Client: A glutamate sits on a loop of my target, a WbqC family protein from Bacteroidota, right where a nanobody is modelled to meet it.

The target sequence is MISSSIPFPPVAWWVYACKAQTVTFDIAEHYQKMSYRNRYYLAAPEGKLLMSLPLEQGRNQRVAVKEVRLSDRADWQGNHWKTIVSLYGRSPFFEYFEHQFRPLFEQKADRLHEWNIAGIRLVDQVLRLELSFAETEVYTKTYPDDITDLREQFKPQQDDPLAVTPYYQVFEDRTGFLPNCSVLDLLFCEGMHAREILKGF

The starting nanobody is DVQLVESGGGLVQPGGSLRLSCVASGFTLGLHTMGWVRQAPGKGLEWVSEISYLDNTNYADSVKGRFAISRDNAKNTLYLQMNRLKPEDTAVYYCARGEVEDLDFDYAGQGTQVTVSS

Structure prediction before any mutation:
Amino acid sequence: MISSSIPFPPVAWWVYACKAQTVTFDIAEHYQKMSYRNRYYLAAPEGKLLMSLPLEQGRNQRVAVKEVRLSDRADWQGNHWKTIVSLYGRSPFFEYFEHQFRPLFEQKADRLHEWNIAGIRLVDQVLRLELSFAETEVYTKTYPDDITDLREQFKPQQDDPLAVTPYYQVFEDRTGFLPNCSVLDLLFCEGMHAREILKGF
Amino acid sequence: DVQLVESGGGLVQPGGSLRLSCVASGFTLGLHTMGWVRQAPGKGLEWVSEISYLDNTNYADSVKGRFAISRDNAKNTLYLQMNRLKPEDTAVYYCARGEVEDLDFDYAGQGTQVTVSS
């Protein structure tokens, strides 16, 4: 399948990835604002919490995704990690995965797509999904019908293309099931059972 | 619908103080990174401050130590306390939701004018 690089993509994205087995990241596309390209959702007691990766260039960004840089004006990695610990520290499996994910938030990140892909590769590794990854060199506007193109299928504040069967969430007694959350929500709440959930569709 | 409505601007003498308010509707303010940007006459947008989900705050160097961002989730309201105001702080101040430090926000209010003059 063809996809944008996304930080910790929503659960539905991983269902598509498991079916395709090969994910090609379009790092040659132009960056699009207000998208999952720099955003992911976590489940908070107040509802869905939108996490955002700050970008160096701001509002006037008309560059290829591979050239997009992360801001270092604030310790966003430290803030994101503190938030994850606050929301998931009492989850059944956070303790089991904590040491594997912490380095992503402690090691200074420079380029957006590199951090996004590093997170995706880590989730693939911990869940033993055995996915293959590639990156585009040039932008292609249209792919053949036998290639799943997801570059425009996942948008914040809209339903995901696939409805995911509810799974355990830390604050579900307060919010009900919150759809469209990051795979981190699934991983920390279900542990290795997440693999069966992603492949069992 | 998402709306952000700023208030509390006005004319103040140098060294004075103002408190800006921003009432949010159509979303839960506490679930988003929120902040303030400003536009001085004849200039582009400038980031002022932001506040995260856990109330971690950050400030532009030009306002650090003088301005304080805060929020009241029960009132769905963002605040900016501005102390020791300078003529250089004269601008239209906007409340914004999103990557405010990077000026990459999805919503902003109509703005409130702050004028610092003797």

How do they fit together?

Consultant: That glutamate is the target's E46, numbering sequentially along each chain rather than by an antibody scheme. The binder's Y53 hydrogen-bonds to it, and its L31 lies along target residues E46 to L49. The binder's L54 and N56 meet a helix, while its long CDR3 loop reaches the target's S52, P54, L55 and R73. Every structure here, like every gain, loss or tie, is computed rather than measured.

Client: Taking the start as the incumbent, the design to beat, is the Y53W variant a poorer binder?

Consultant: Yes, it is predicted to be far poorer. Besides bonding to E46, the tyrosine nestles among the target's A44, L49, T83 and L87. With tryptophan, the binder cannot be placed reliably. The larger ring may not fit, and it has no hydroxyl to offer.

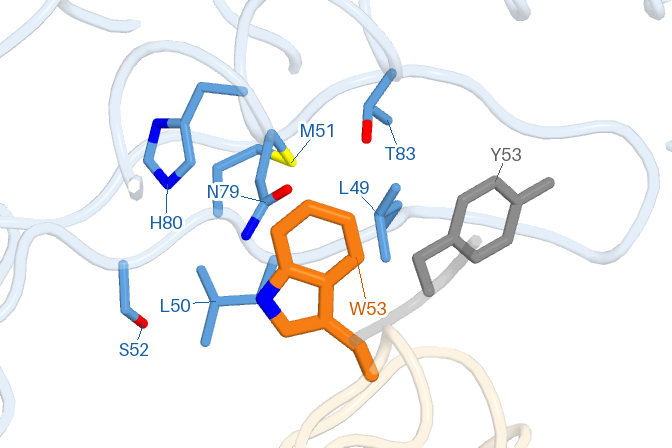
Y53W, with the old side chain in gray, the new one in orange, and target residues including L49, M51 and T83 in blue. Each close-up shows one of several predicted models, with close polar atoms joined by dashes; the text follows the consensus of the predictions, so the two can differ.

Client: Would ordering Y53I give me a better binder?

Consultant: No, a much worse one is expected, with no dependable binding geometry. Isoleucine is hydrophobic, but it probably cannot span the space between the target's E46 and L87 as tyrosine does.

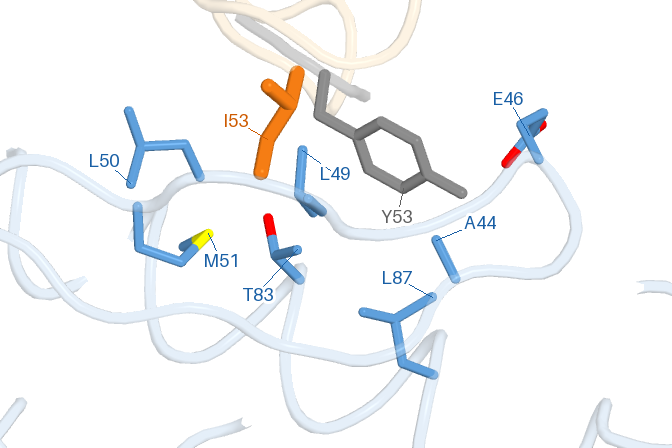
Y53I overlaid on the incumbent's pose, near target E46, L49, T83 and L87.

Client: Which direction does affinity move with D102K?

Consultant: Sharply downward, in the prediction. The binder's aspartate rests against the target's P54 and L55 and hydrogen-bonds to the L55 backbone. The variant's placement is uncertain, so I can only infer that a long, positive side chain unable to accept a hydrogen bond is unsuitable here.

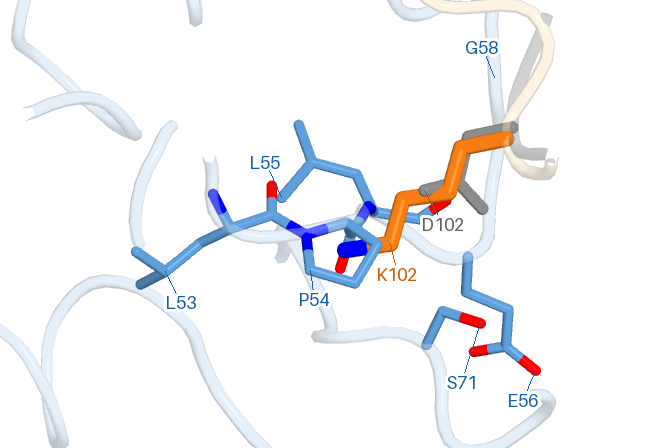
D102K overlaid on the incumbent's pose, near target P54, L55 and E56.

Client: How would binding shift if the binder took on E99Y?

Consultant: It would probably stay about level, as modelled. Glutamate hydrogen-bonds to the target's S52. Tyrosine bonds to that residue's backbone and to target H80, and also touches P54, while the binder's Y53 loses contact with target A44. New contacts need not bring a net gain, and the incumbent stays.

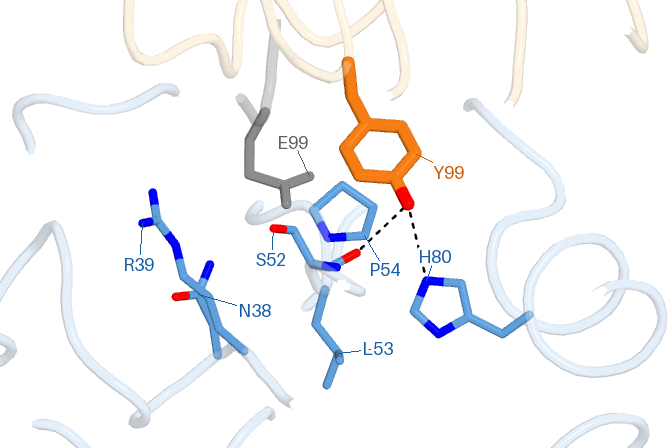
E99Y with target S52, P54 and H80.

Client: Is the L103I variant a poorer binder than the incumbent?

Consultant: No, it is computed to be about equivalent, so the swap is not kept. Leucine leans on the target's R59, whereas isoleucine only grazes G58. Binder H32 gains contact with target L50, and binder D102 bonds to target S71, but the binder's N56 and E99 lose their hydrogen bonds. These changes may cancel.

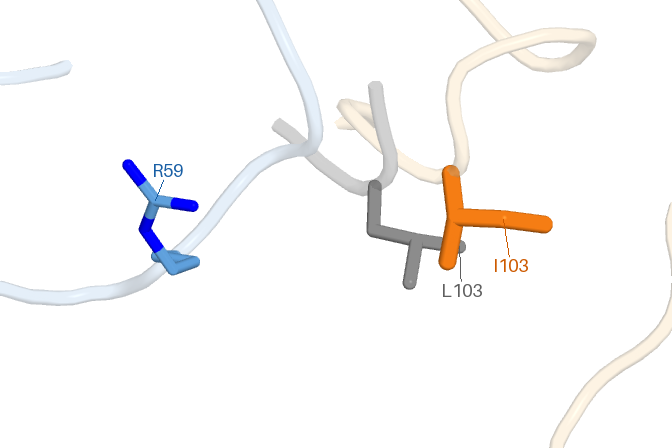
L103I with target R59.

Client: Would ordering Y53S improve on what I have?

Consultant: No, predicted binding is far worse, and no trustworthy complex emerges. Serine keeps a hydroxyl, but presumably holds it too far from the target's E46 and vacates the ring's space beside L49 and L87.

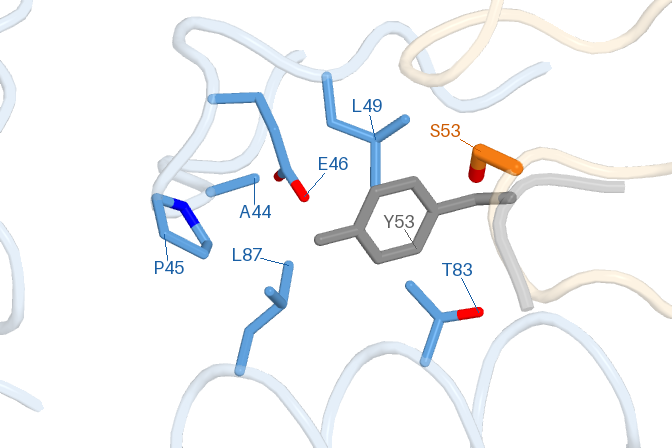
Y53S overlaid on the incumbent's pose, near target E46, L49 and L87.

Client: Which way does affinity go with L31Q?

Consultant: Downward, by the computed estimate. Leucine covers the target's E46, G47, K48 and L49, and the glutamine variant has no well-defined position. A polar amide probably pays more for leaving water than it recovers on that surface.

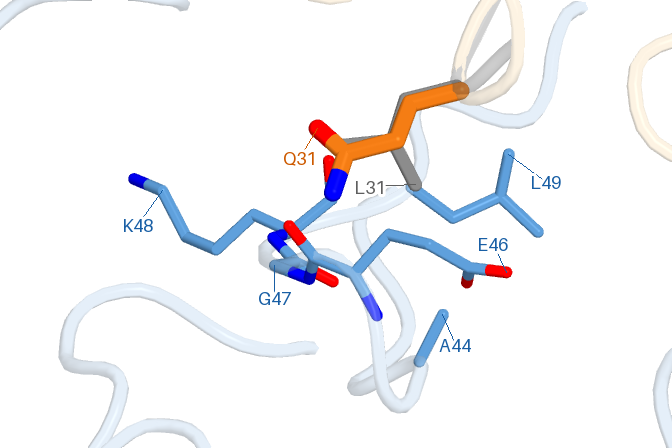
L31Q overlaid on the incumbent's pose, along target E46, G47, K48 and L49.

Client: How would binding shift with Y53F?

Consultant: It is predicted to weaken greatly, and the binder's placement becomes unreliable. Phenylalanine keeps the ring and removes only the hydroxyl, which suggests that the hydrogen bond to the target's E46 matters in its own right.

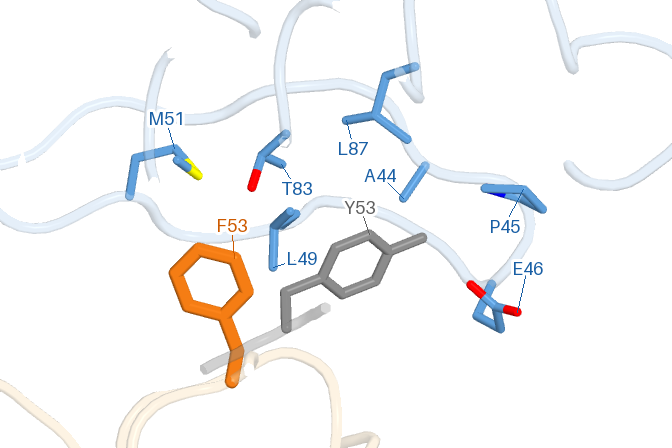
Y53F with target A44, E46, L49 and L87.

Client: Is the L54Q variant a poorer binder?

Consultant: Yes, much poorer in the modelling. Leucine lies against K82, T83 and S86 on the target's helix, and glutamine yields no convincing arrangement. Those target residues are polar, but their carbon atoms can still offer a surface that suits a nonpolar partner.

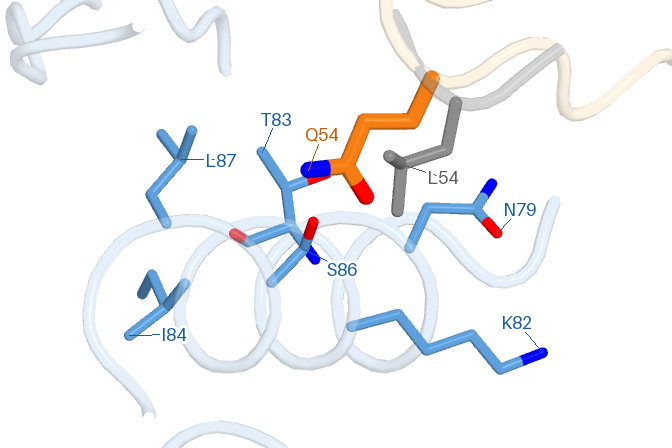
L54Q overlaid on the incumbent's pose, near target K82, T83 and S86.

Client: Would ordering Y53L get me a better binder?

Consultant: No, the prediction is a far worse one, again without a credible fit. Leucine supplies neither a flat ring for the space by the target's L49 and L87 nor a hydrogen bond for E46. Hydrophobicity alone appears insufficient.

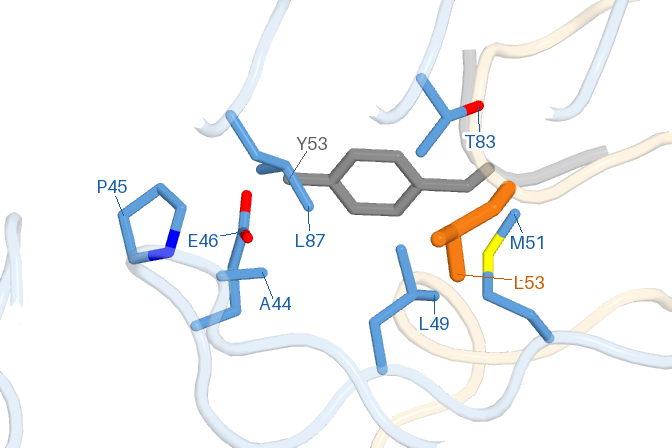
Y53L overlaid on the incumbent's pose, near target E46, L49 and L87.

Client: Which direction does affinity move with T33P?

Consultant: Upward, as predicted for this variant, which becomes the incumbent. Threonine has no consistent contact with the target, while proline sits against its L50. The binder's L31 also gains a backbone-to-backbone hydrogen bond with that same leucine. Proline restricts the backbone, so it may hold this binder loop in register with the target's strand.

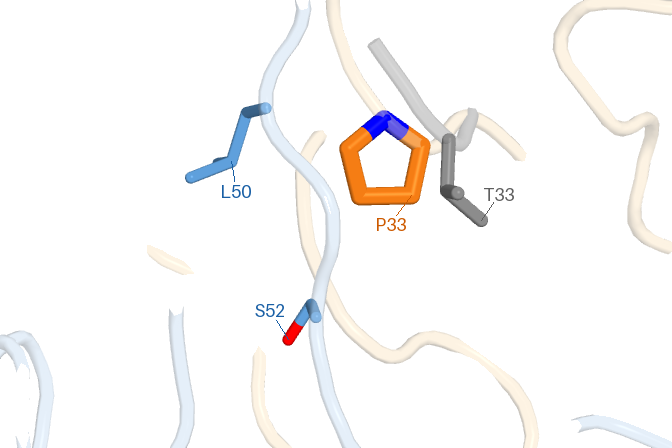
T33P with target L50 and S52.

Client: With P33 in place, how would binding shift with N58G?

Consultant: It is expected to stay much the same. Asparagine only brushes the target's R73 and A74, and glycine makes no lasting contact, so there seems little to lose. The incumbent keeps N58.

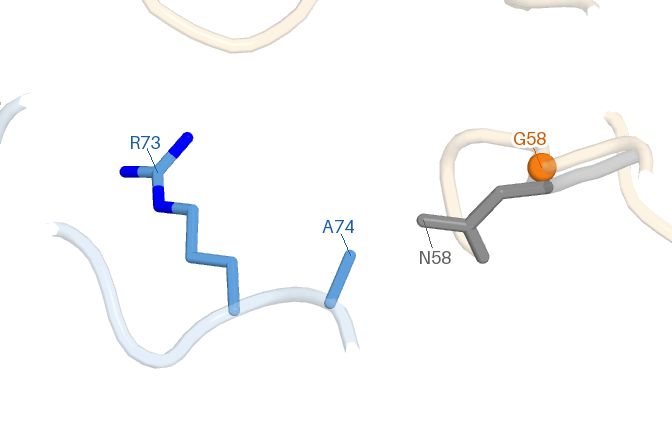
N58G with target R73 and A74.

Client: Is the L54Y variant poorer than the incumbent?

Consultant: Yes, by a wide predicted margin. Leucine's fit against the target's K82, T83 and S86 gives way to a complex too uncertain to interpret. A long, rigid ring may be a poor shape for that helix face.

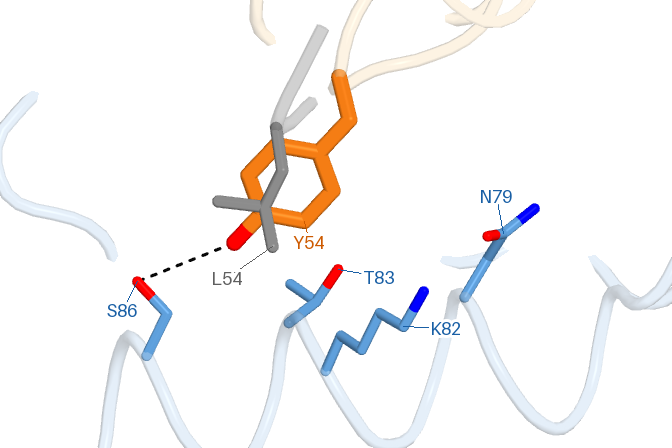
L54Y with target N79, K82, T83 and S86.

Client: Would ordering G30R give me a better binder than I have now?

Consultant: Yes, a better one is predicted. Glycine scarcely reaches the target's L49, whereas arginine forms a salt bridge with E46. Giving that glutamate an oppositely charged partner plausibly explains the gain. R30 joins P33 in the incumbent.

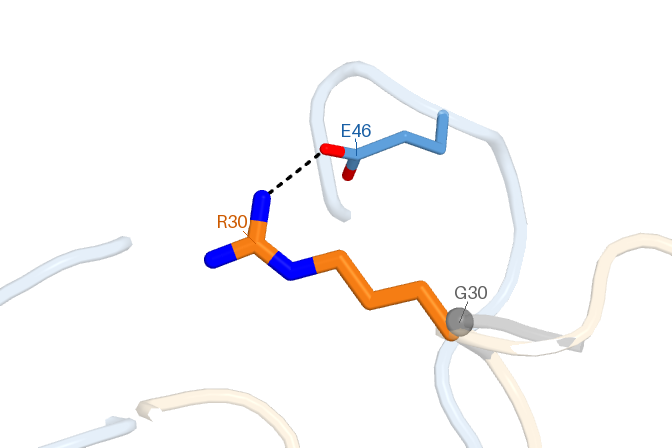
G30R with target E46.

Client: Where does affinity go with P33W?

Consultant: Steeply downward, as computed. Proline fits against the target's L50, but with tryptophan the binder has no reliable placement. The swap probably crowds the strand, and it also gives up proline's backbone restraint.

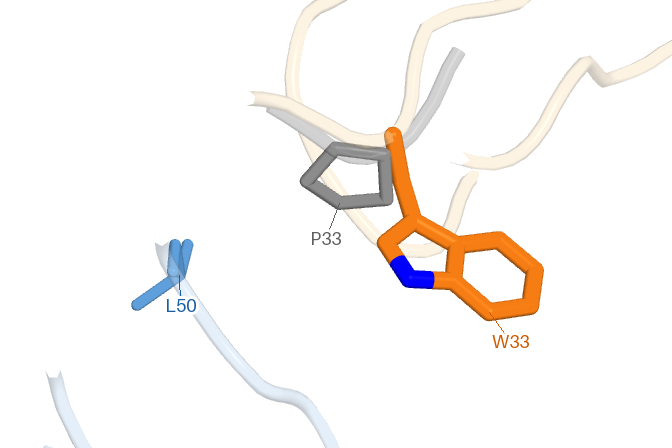
P33W with target L50.

Client: How would binding shift with L54Y now that the binder carries R30?

Consultant: It is again predicted to weaken greatly. This time there is a structure to read: tyrosine touches the target's T83 and S86 but loses leucine's contact with K82, and the binder's Y53 loses target L87. The extra bulk may be disturbing its neighbor.

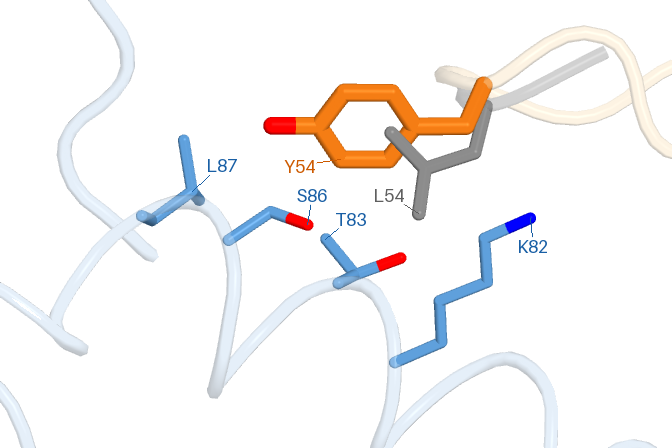
L54Y with target K82, T83, S86 and L87.

Client: Is the N58R variant a poorer binder?

Consultant: Yes, it is modelled as far poorer. The incumbent's asparagine just skims the target's A74, while arginine presses against R73, bringing positive charges together. The binder's P33 loses target L50, and its Y53 loses both target A44 and the hydrogen bond to E46. New contacts, including Y53's with target M51 and T83, do not compensate. Repulsion may be shifting the whole binder.

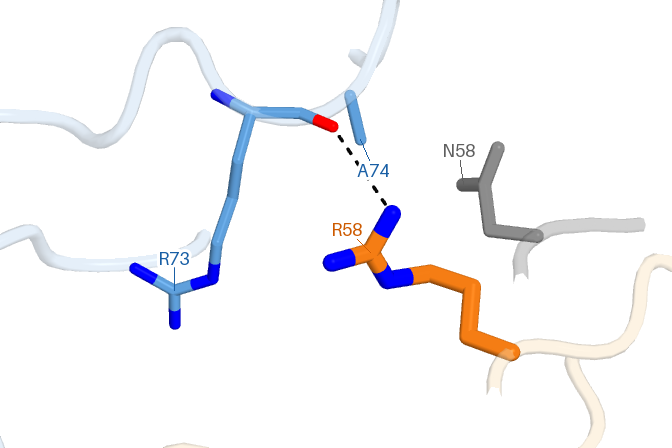
N58R with target R73 and A74.

Client: Would ordering D102S give me a better binder?

Consultant: Yes, predicted binding improves, and the swap is kept. In this incumbent, unlike the start, aspartate makes only glancing contact with the target's L55 and R59. Serine hydrogen-bonds to the L55 backbone. The binder's E99 also gains contact with target L53 and P54, and the backbone of its E101 bonds to target Q57. A small, neutral side chain may let the loop settle closer.

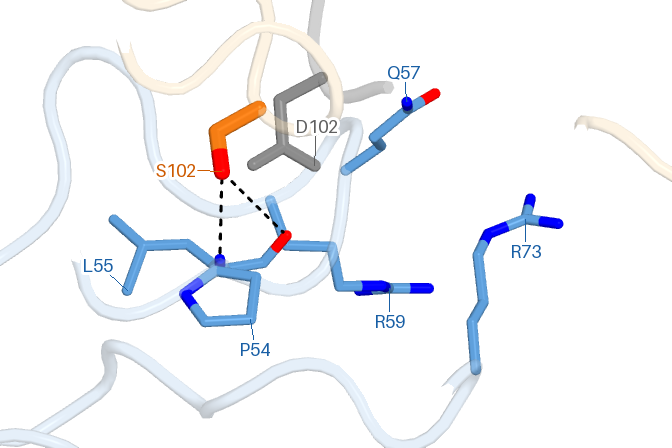
D102S with target P54, L55, Q57 and R59.

Client: Which variant comes out best overall?

Consultant: The one carrying T33P, G30R and D102S. It is predicted to bind far better than the start, and its interface is modelled with confidence.

Its sequence is DVQLVESGGGLVQPGGSLRLSCVASGFTLRLHPMGWVRQAPGKGLEWVSEISYLDNTNYADSVKGRFAISRDNAKNTLYLQMNRLKPEDTAVYYCARGEVESLDFDYAGQGTQVTVSS

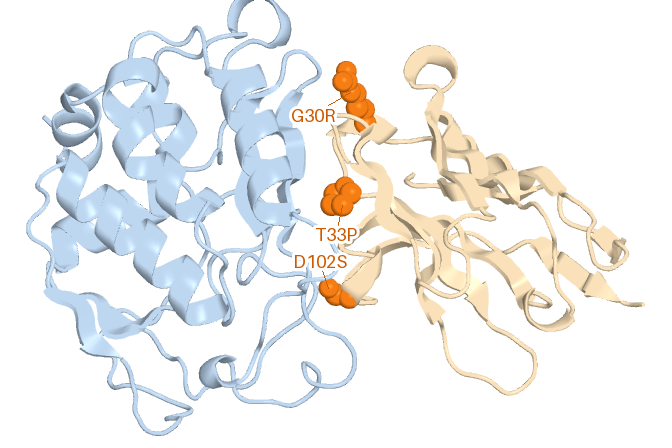
The whole final complex, with the target pale blue, the binder pale orange, and the side chains changed by G30R, T33P and D102S as orange spheres.

Client: So what does this target want from a binder?

Consultant: The predictions favor a close fit around the target's E46, the adjoining strand and the nearby helix. At binder position 53 they favor tyrosine, apparently for both ring and hydroxyl, since tryptophan, phenylalanine, leucine, isoleucine and serine all fare far worse. They favor leucine at 31 along the strand and at 54 against the helix, proline at 33 beside target L50, and arginine at 30 to pair with E46.

In the binder's CDR3, they favor a small hydrogen-bonding side chain at 102, with serine reaching the backbone of target L55. That loop also ends up with salt bridges from binder E101 to target R73 and from binder D104 to target R39, though no swap tests either. There is some latitude in the binder for tyrosine at 99, isoleucine at 103 or glycine at 58.

The predictions argue against glutamine in place of the binder's L31 or L54, bulky aromatic rings at 33 or 54, lysine at 102, and a positive charge at 58, where it faces the target's R73.